The starting design is an antibody Fv set against a molybdopterin converting factor from Halobacteria, possibly a single domain of that protein.

Target: MELELRFFATFREAVGQKEVRRTVADGLSVGDALSELEAEYDGLEGKLLEDGSIRPQLSVLKNGRDVAHMAGTDTILEDGDRLSVFPPVAGG

Starting Fv: VH: EVQLQQSGPELVKPGASVKMSCKASGYTFTTGSINWVKQSHGKSLEWIGRIFPSEDKAFYNQKFKGKATLTVDKSSRTAHMELRSLTSADSALYFCVRNGYDGGGTLAYWGQGTTVTVSS VL: DILLTQSPAILSVSPGERVSFSCRASQSVSKMLHWYQQRTNGSPRLVIKYASTLASGIPSRFSGSGSGTDFTLSINSVESEDIADYYCQQSRSSPPTFGGGTKLEIK

Heavy- and light-chain residues carry the prefixes H: and L: and are numbered sequentially along each chain; unprefixed residues are the target's. All structures and binding outcomes here are computed predictions, with no experimental measurement behind them.

CDR-H2 covers a loop surface around G27 and I76, while the backbone of CDR-H3 hydrogen-bonds to D32 and S35 on a helix. The light chain rests against E36 and A39 of that helix and reaches across to T23, A25 and D26. This is the initial working design.

## Variant 1: CDR-H2

With H:R50->Y, predicted affinity decreases sharply. The arginine hydrogen-bonds to the backbone of G27, and the variant cannot be placed reliably on the target. Tyrosine probably lacks the flexible reach and positive charge that suit this acidic neighborhood.

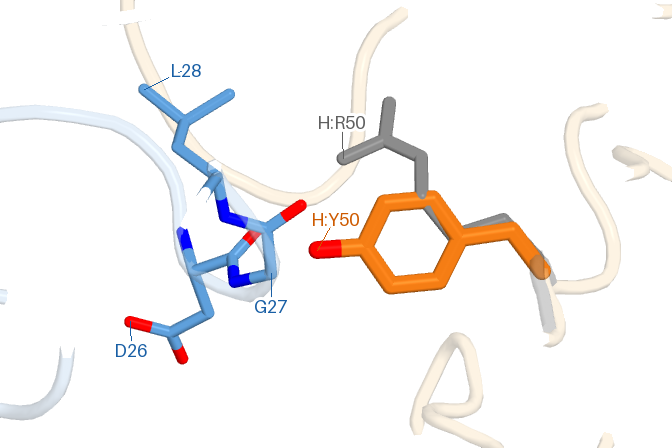
H:R50->Y near D26, G27 and L28, overlaid on the earlier pose, with the old side chain gray, the new one orange and target residues blue. Throughout, dashed lines are the polar contacts of just the one model drawn; the text goes by what most predictions agree on, which may be fewer bonds.

## Variant 2: CDR-H3 and CDR-L3

The combination of H:G103->H, H:G104->N and L:S94->N ranks worse. The glycines lie beside D32, with H:G104 bonding to it through the backbone, and L:S94 sits against A25 and D26. The new pose is uncertain, so the loss cannot be traced to a particular change.

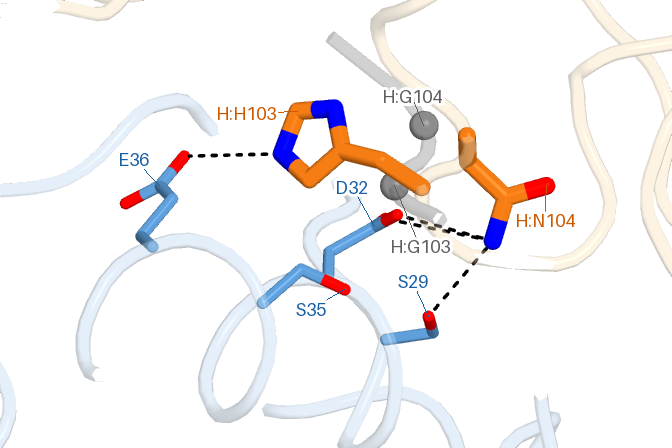
H:G103->H and H:G104->N with S29, D32, S35 and E36.

## Variant 3: CDR-H2, CDR-H3 and CDR-L1

Together, H:K57->F, H:D102->T and L:S30->K are strongly disfavored by the calculation. Originally H:K57 touches I76 and pairs with E78, H:D102 makes a backbone bond to S35, and L:S30 grazes E40. Phenylalanine cannot keep the salt bridge, a plausible cost, but no dependable pose is available to check this.

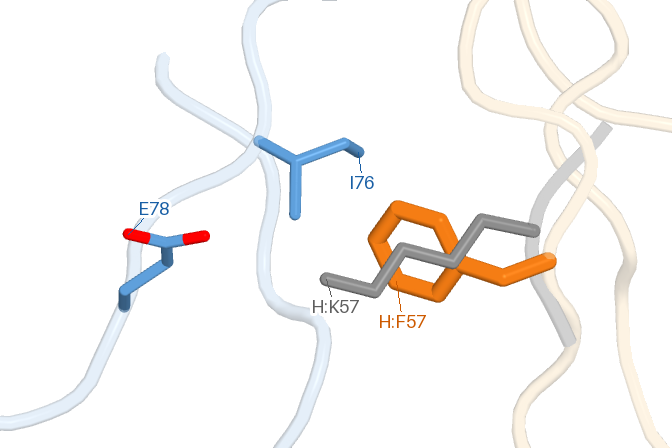
H:K57->F beside I76 and E78.

## Variant 4: CDR-H2

H:F59->D is computed to be highly unfavorable. The phenylalanine ring lies over G27 and I76. Although the variant's placement is unresolved, aspartate presumably gives up that nonpolar cover while bringing negative charge toward an already acidic target.

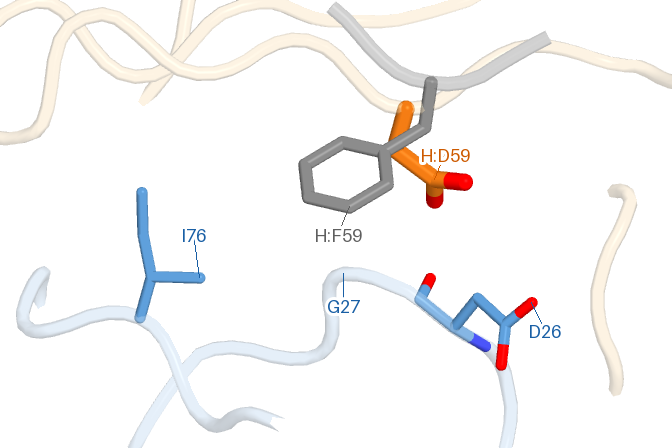
H:F59->D with D26, G27 and I76.

## Variant 5: CDR-H1 and CDR-L3

H:T30->N, H:G32->K and L:R92->E together rank far worse. In the working design, H:T30 skims D74, the H:G32 backbone bonds to it, and L:R92 bonds to the backbone of T23 and A25. Glutamate might be expected to relieve the like-charge encounter between L:R92 and R22, but the model finds no convincing pose and the effects cannot be separated.

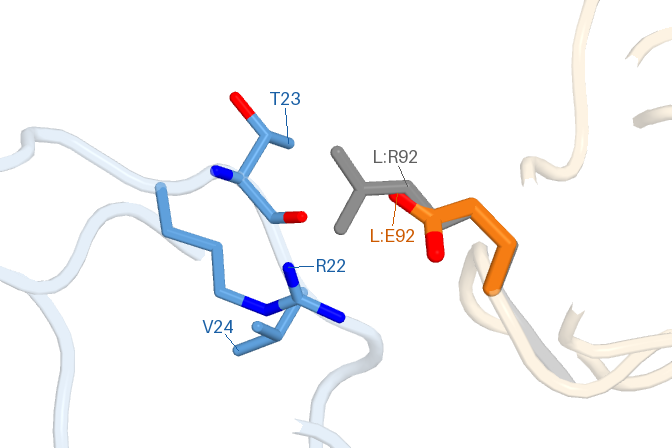
L:R92->E, superimposed on the earlier pose, near R22, T23 and V24.

## Variant 6: CDR-H3

With H:G104->Y, predicted affinity increases. Glycine offered only a backbone bond to D32. Tyrosine lies against G31, D32 and T73, hydrogen-bonds to T73 and D74, and bonds to S35 through its backbone. A ring with a polar tip seems well suited to this mixed surface. Elsewhere, H:R50 gains a salt bridge to D32 while H:K57 loses its bridge to E78. This becomes the working design.

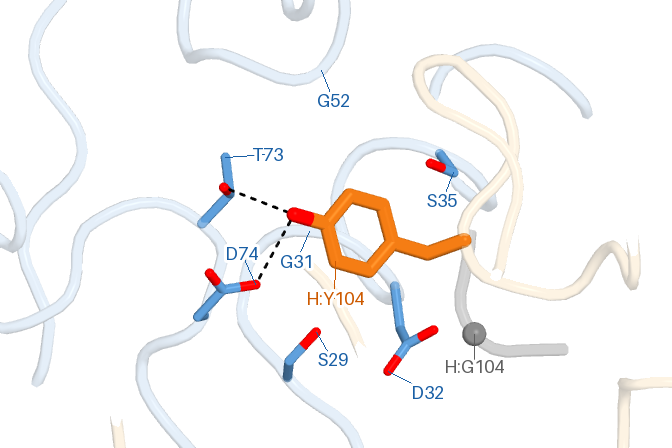
H:G104->Y among G31, D32, S35, T73 and D74.

## Variant 7: CDR-H2 and CDR-H3

Pairing H:F59->L with H:G105->Y is heavily disfavored by the calculation. Leucine still meets G27 but no longer reaches I76. Where glycine only brushed D32, the tyrosine contacts L28 and bonds to D26 and D32, yet neighboring H:Y104 loses its bond to S35. Either reduced cover of I76 or a crowded loop could be responsible.

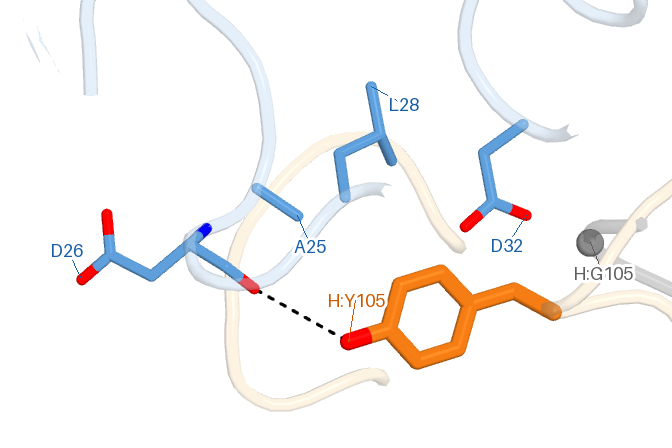
H:G105->Y with A25, D26, L28 and D32.

## Variant 8: CDR-H3

Combining H:D102->Y with H:Y104->G ranks worse. H:D102 had little contact, and its replacement takes over much of the departing tyrosine's site, against G31 and T73, with bonds to S35, G52 and T73. The side-chain bond to D74 is not replaced, however, and the bridge from H:R50 to D32 disappears. These losses may outweigh the recovered bridge from H:K57 to E78.

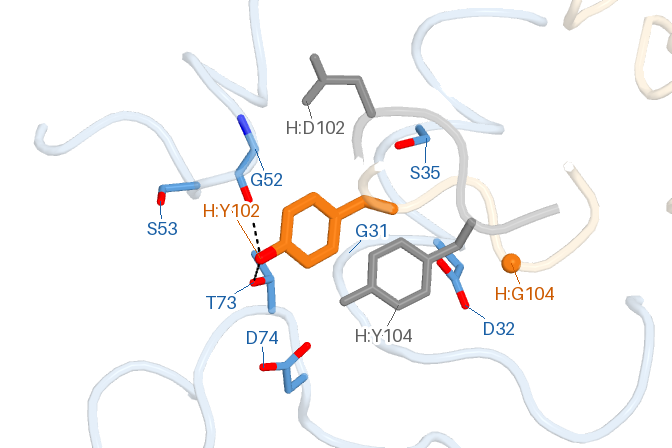
H:D102->Y and H:Y104->G near G31, D32, S35, G52 and T73, with the old binder overlaid on the new pose.

## Variant 9: CDR-H3

The set H:D102->Y, H:Y104->G and H:G105->P is computed to be favorable. Only the proline distinguishes it from variant 8, so that change makes the difference in this background. H:P105 nestles against L28 and E36, which glycine left uncovered, and its ring may also stiffen the loop.

H:Y102 now leans on D51, and H:G104 retains only light contact with the helix. H:R50 trades its D32 bridge for a bond to the D26 backbone, and H:F52 gains G27 and L28. All three changes enter the working design.

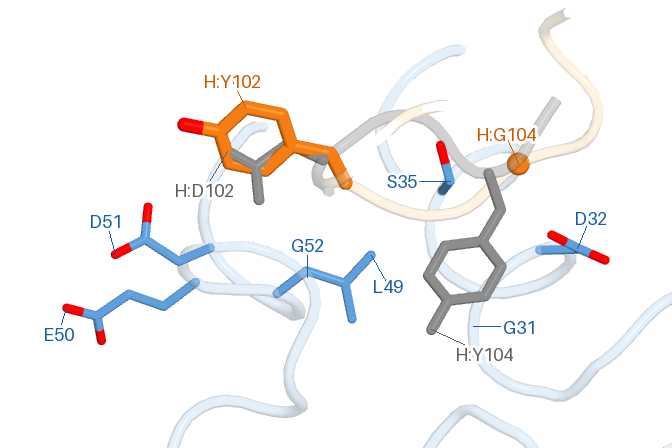
H:Y104->G and H:D102->Y with D32, S35, D51 and G52.

## Variant 10: CDR-H1, CDR-H2 and CDR-L3

For H:T31->Y, H:E55->I and L:S94->F, predicted affinity decreases substantially. H:Y31 stays as peripheral as the threonine, and H:I55 meets I76 just as glutamate did. L:F94 covers A25 and D26 but drops the serine's bond to the D26 backbone. H:R50 also loses D26, and H:G32 loses D74, suggesting that the added nonpolar surface does not repay the missing hydrogen bonds.

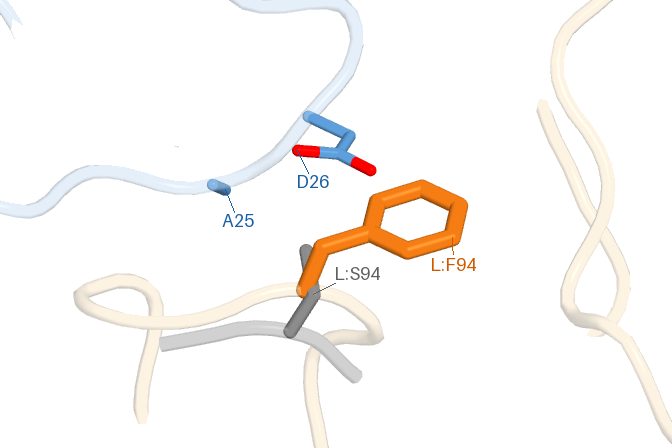
L:S94->F beside A25 and D26.

## Variant 11: CDR-H2 and CDR-H3

A variant carrying H:F52->Y, H:S54->Y and H:P105->S ranks much worse. H:Y52 adds bonds to G27 and D32 but leaves L28, and H:Y54 reaches A71 where serine only skirted D74. H:S105 gives up the proline's fit against L28 and E36. Uncovering L28 is a likely cost, consistent with variant 9, though the changes are not tested separately.

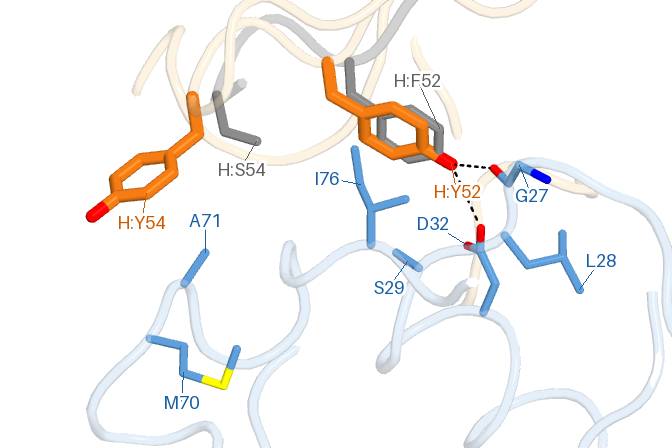
H:F52->Y and H:S54->Y with G27, L28, S29, D32, A71 and I76.

## Variant 12: CDR-H1 and CDR-L1

H:T31->Y with L:M32->N is computed to be very unfavorable. The tyrosine again stays at the fringe of D74. Asparagine exchanges methionine's close fit against E36 for a hydrogen bond, while L:K31 loses its salt bridge to D42 and L:Y50 its bond to S35. The light chain's hold on the helix may be loosened, although H:Y31 could also contribute.

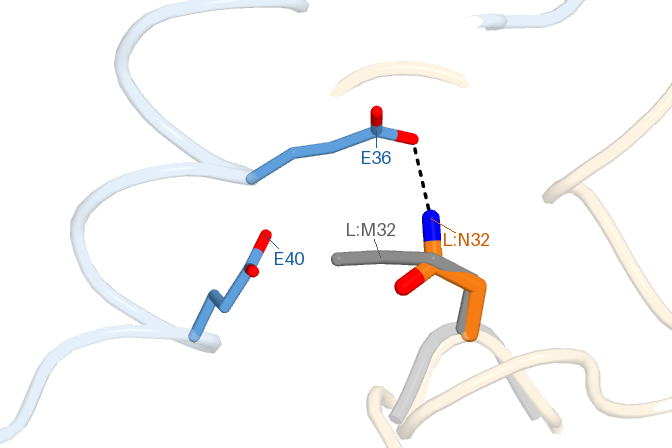
L:M32->N near E36 and E40.

## Variant 13: CDR-H1

When H:T31->N accompanies H:G32->Y, predicted affinity decreases greatly. H:N31 remains marginal, and H:Y32 forfeits glycine's backbone bond to D74 for glancing contacts. H:R50 regains D32 but loses the backbone of D26 and G27. A bulky residue here may shift the heavy chain out of position.

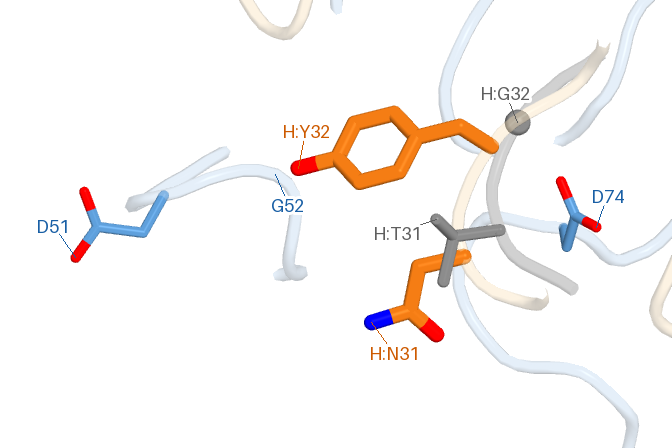
H:G32->Y and H:T31->N with D51, G52 and D74.

## Variant 14: CDR-H1 and CDR-H3

H:T30->R and H:G103->N leave the ranking essentially unchanged. Before and after, these positions only brush D74 and S35, respectively. The added positive charge forms no salt bridge, which may be why it earns nothing. Neither change is kept.

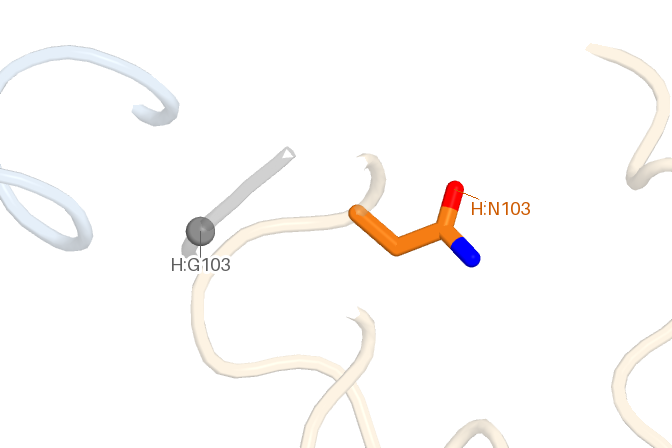
H:G103->N, with the old binder overlaid on the new pose and no target residue close enough to draw.

## Variant 15: CDR-L3

The pair L:R92->K and L:S93->F is favored by the calculation. Lysine keeps the backbone pairing with A25 and now both touches T23 and bonds to its backbone, although it remains near R22 and lacks the arginine's bridge to E40. Phenylalanine settles against T23, whereas serine only grazed A25. Fuller cover of this strand probably explains the gain, but neither change can be credited alone. Both are kept.

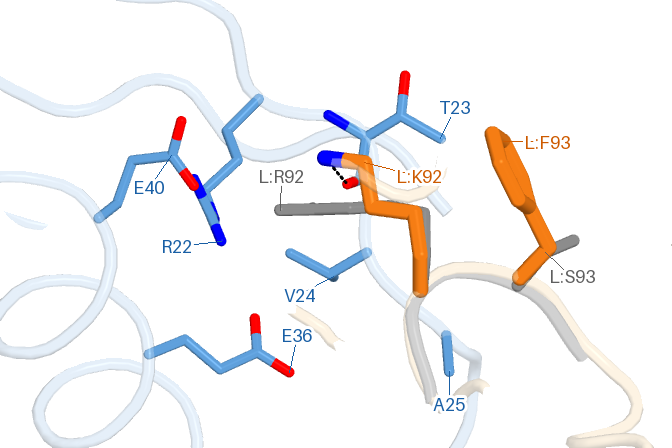
L:R92->K and L:S93->F with R22, T23, A25 and E40.

## The resulting design

Variant 15 is the best overall. It ranks far better than the start and has a confidently predicted interface, carrying H:D102->Y, H:G105->P, L:R92->K and L:S93->F, with glycine restored at H:104.

Final Fv: VH: EVQLQQSGPELVKPGASVKMSCKASGYTFTTGSINWVKQSHGKSLEWIGRIFPSEDKAFYNQKFKGKATLTVDKSSRTAHMELRSLTSADSALYFCVRNGYYGGPTLAYWGQGTTVTVSS VL: DILLTQSPAILSVSPGERVSFSCRASQSVSKMLHWYQQRTNGSPRLVIKYASTLASGIPSRFSGSGSGTDFTLSINSVESEDIADYYCQQSKFSPPTFGGGTKLEIK

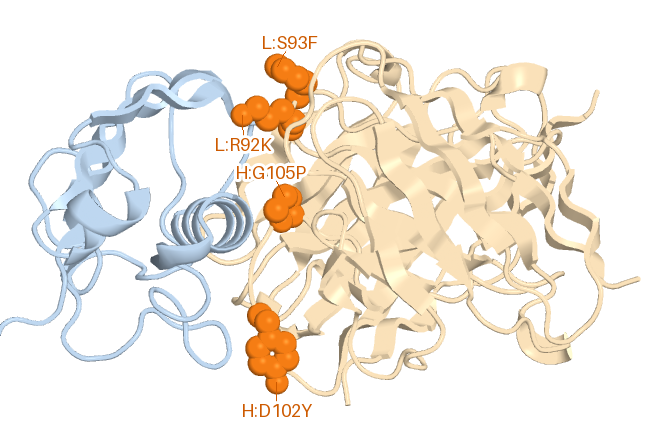
The final complex, with the target pale blue, the binder pale orange and side chains that differ from the start as orange spheres.

## What the target wants

The predictions favor nonpolar cover over G27, L28 and I76, supplied by H:F52, H:F59 and a compact proline at H:105. Beside this patch, they favor arginine at H:50, bonding to the backbone of D26 and G27. Single changes directly support H:R50 and H:F59, and a matched pair of variants supports H:P105.

In CDR-H3, the favored arrangement is tyrosine at H:104, or, better, tyrosine at H:102 together with H:G104 and H:P105. Around the rim, the best model pairs H:K57 with E78 and L:K31 with D42, rests L:M32 and L:Y50 on the helix, and covers T23 with L:K92 and an aromatic L:F93. Small residues at H:32 and L:94 preserve bonds to D74 and D26.

The calculations argue against acid at H:59 and tyrosine at H:50. More tentatively, since these changes come in groups, they discourage bulk at H:32, H:105 or L:94, and trading the nonpolar contacts at L28 and E36 for polar ones.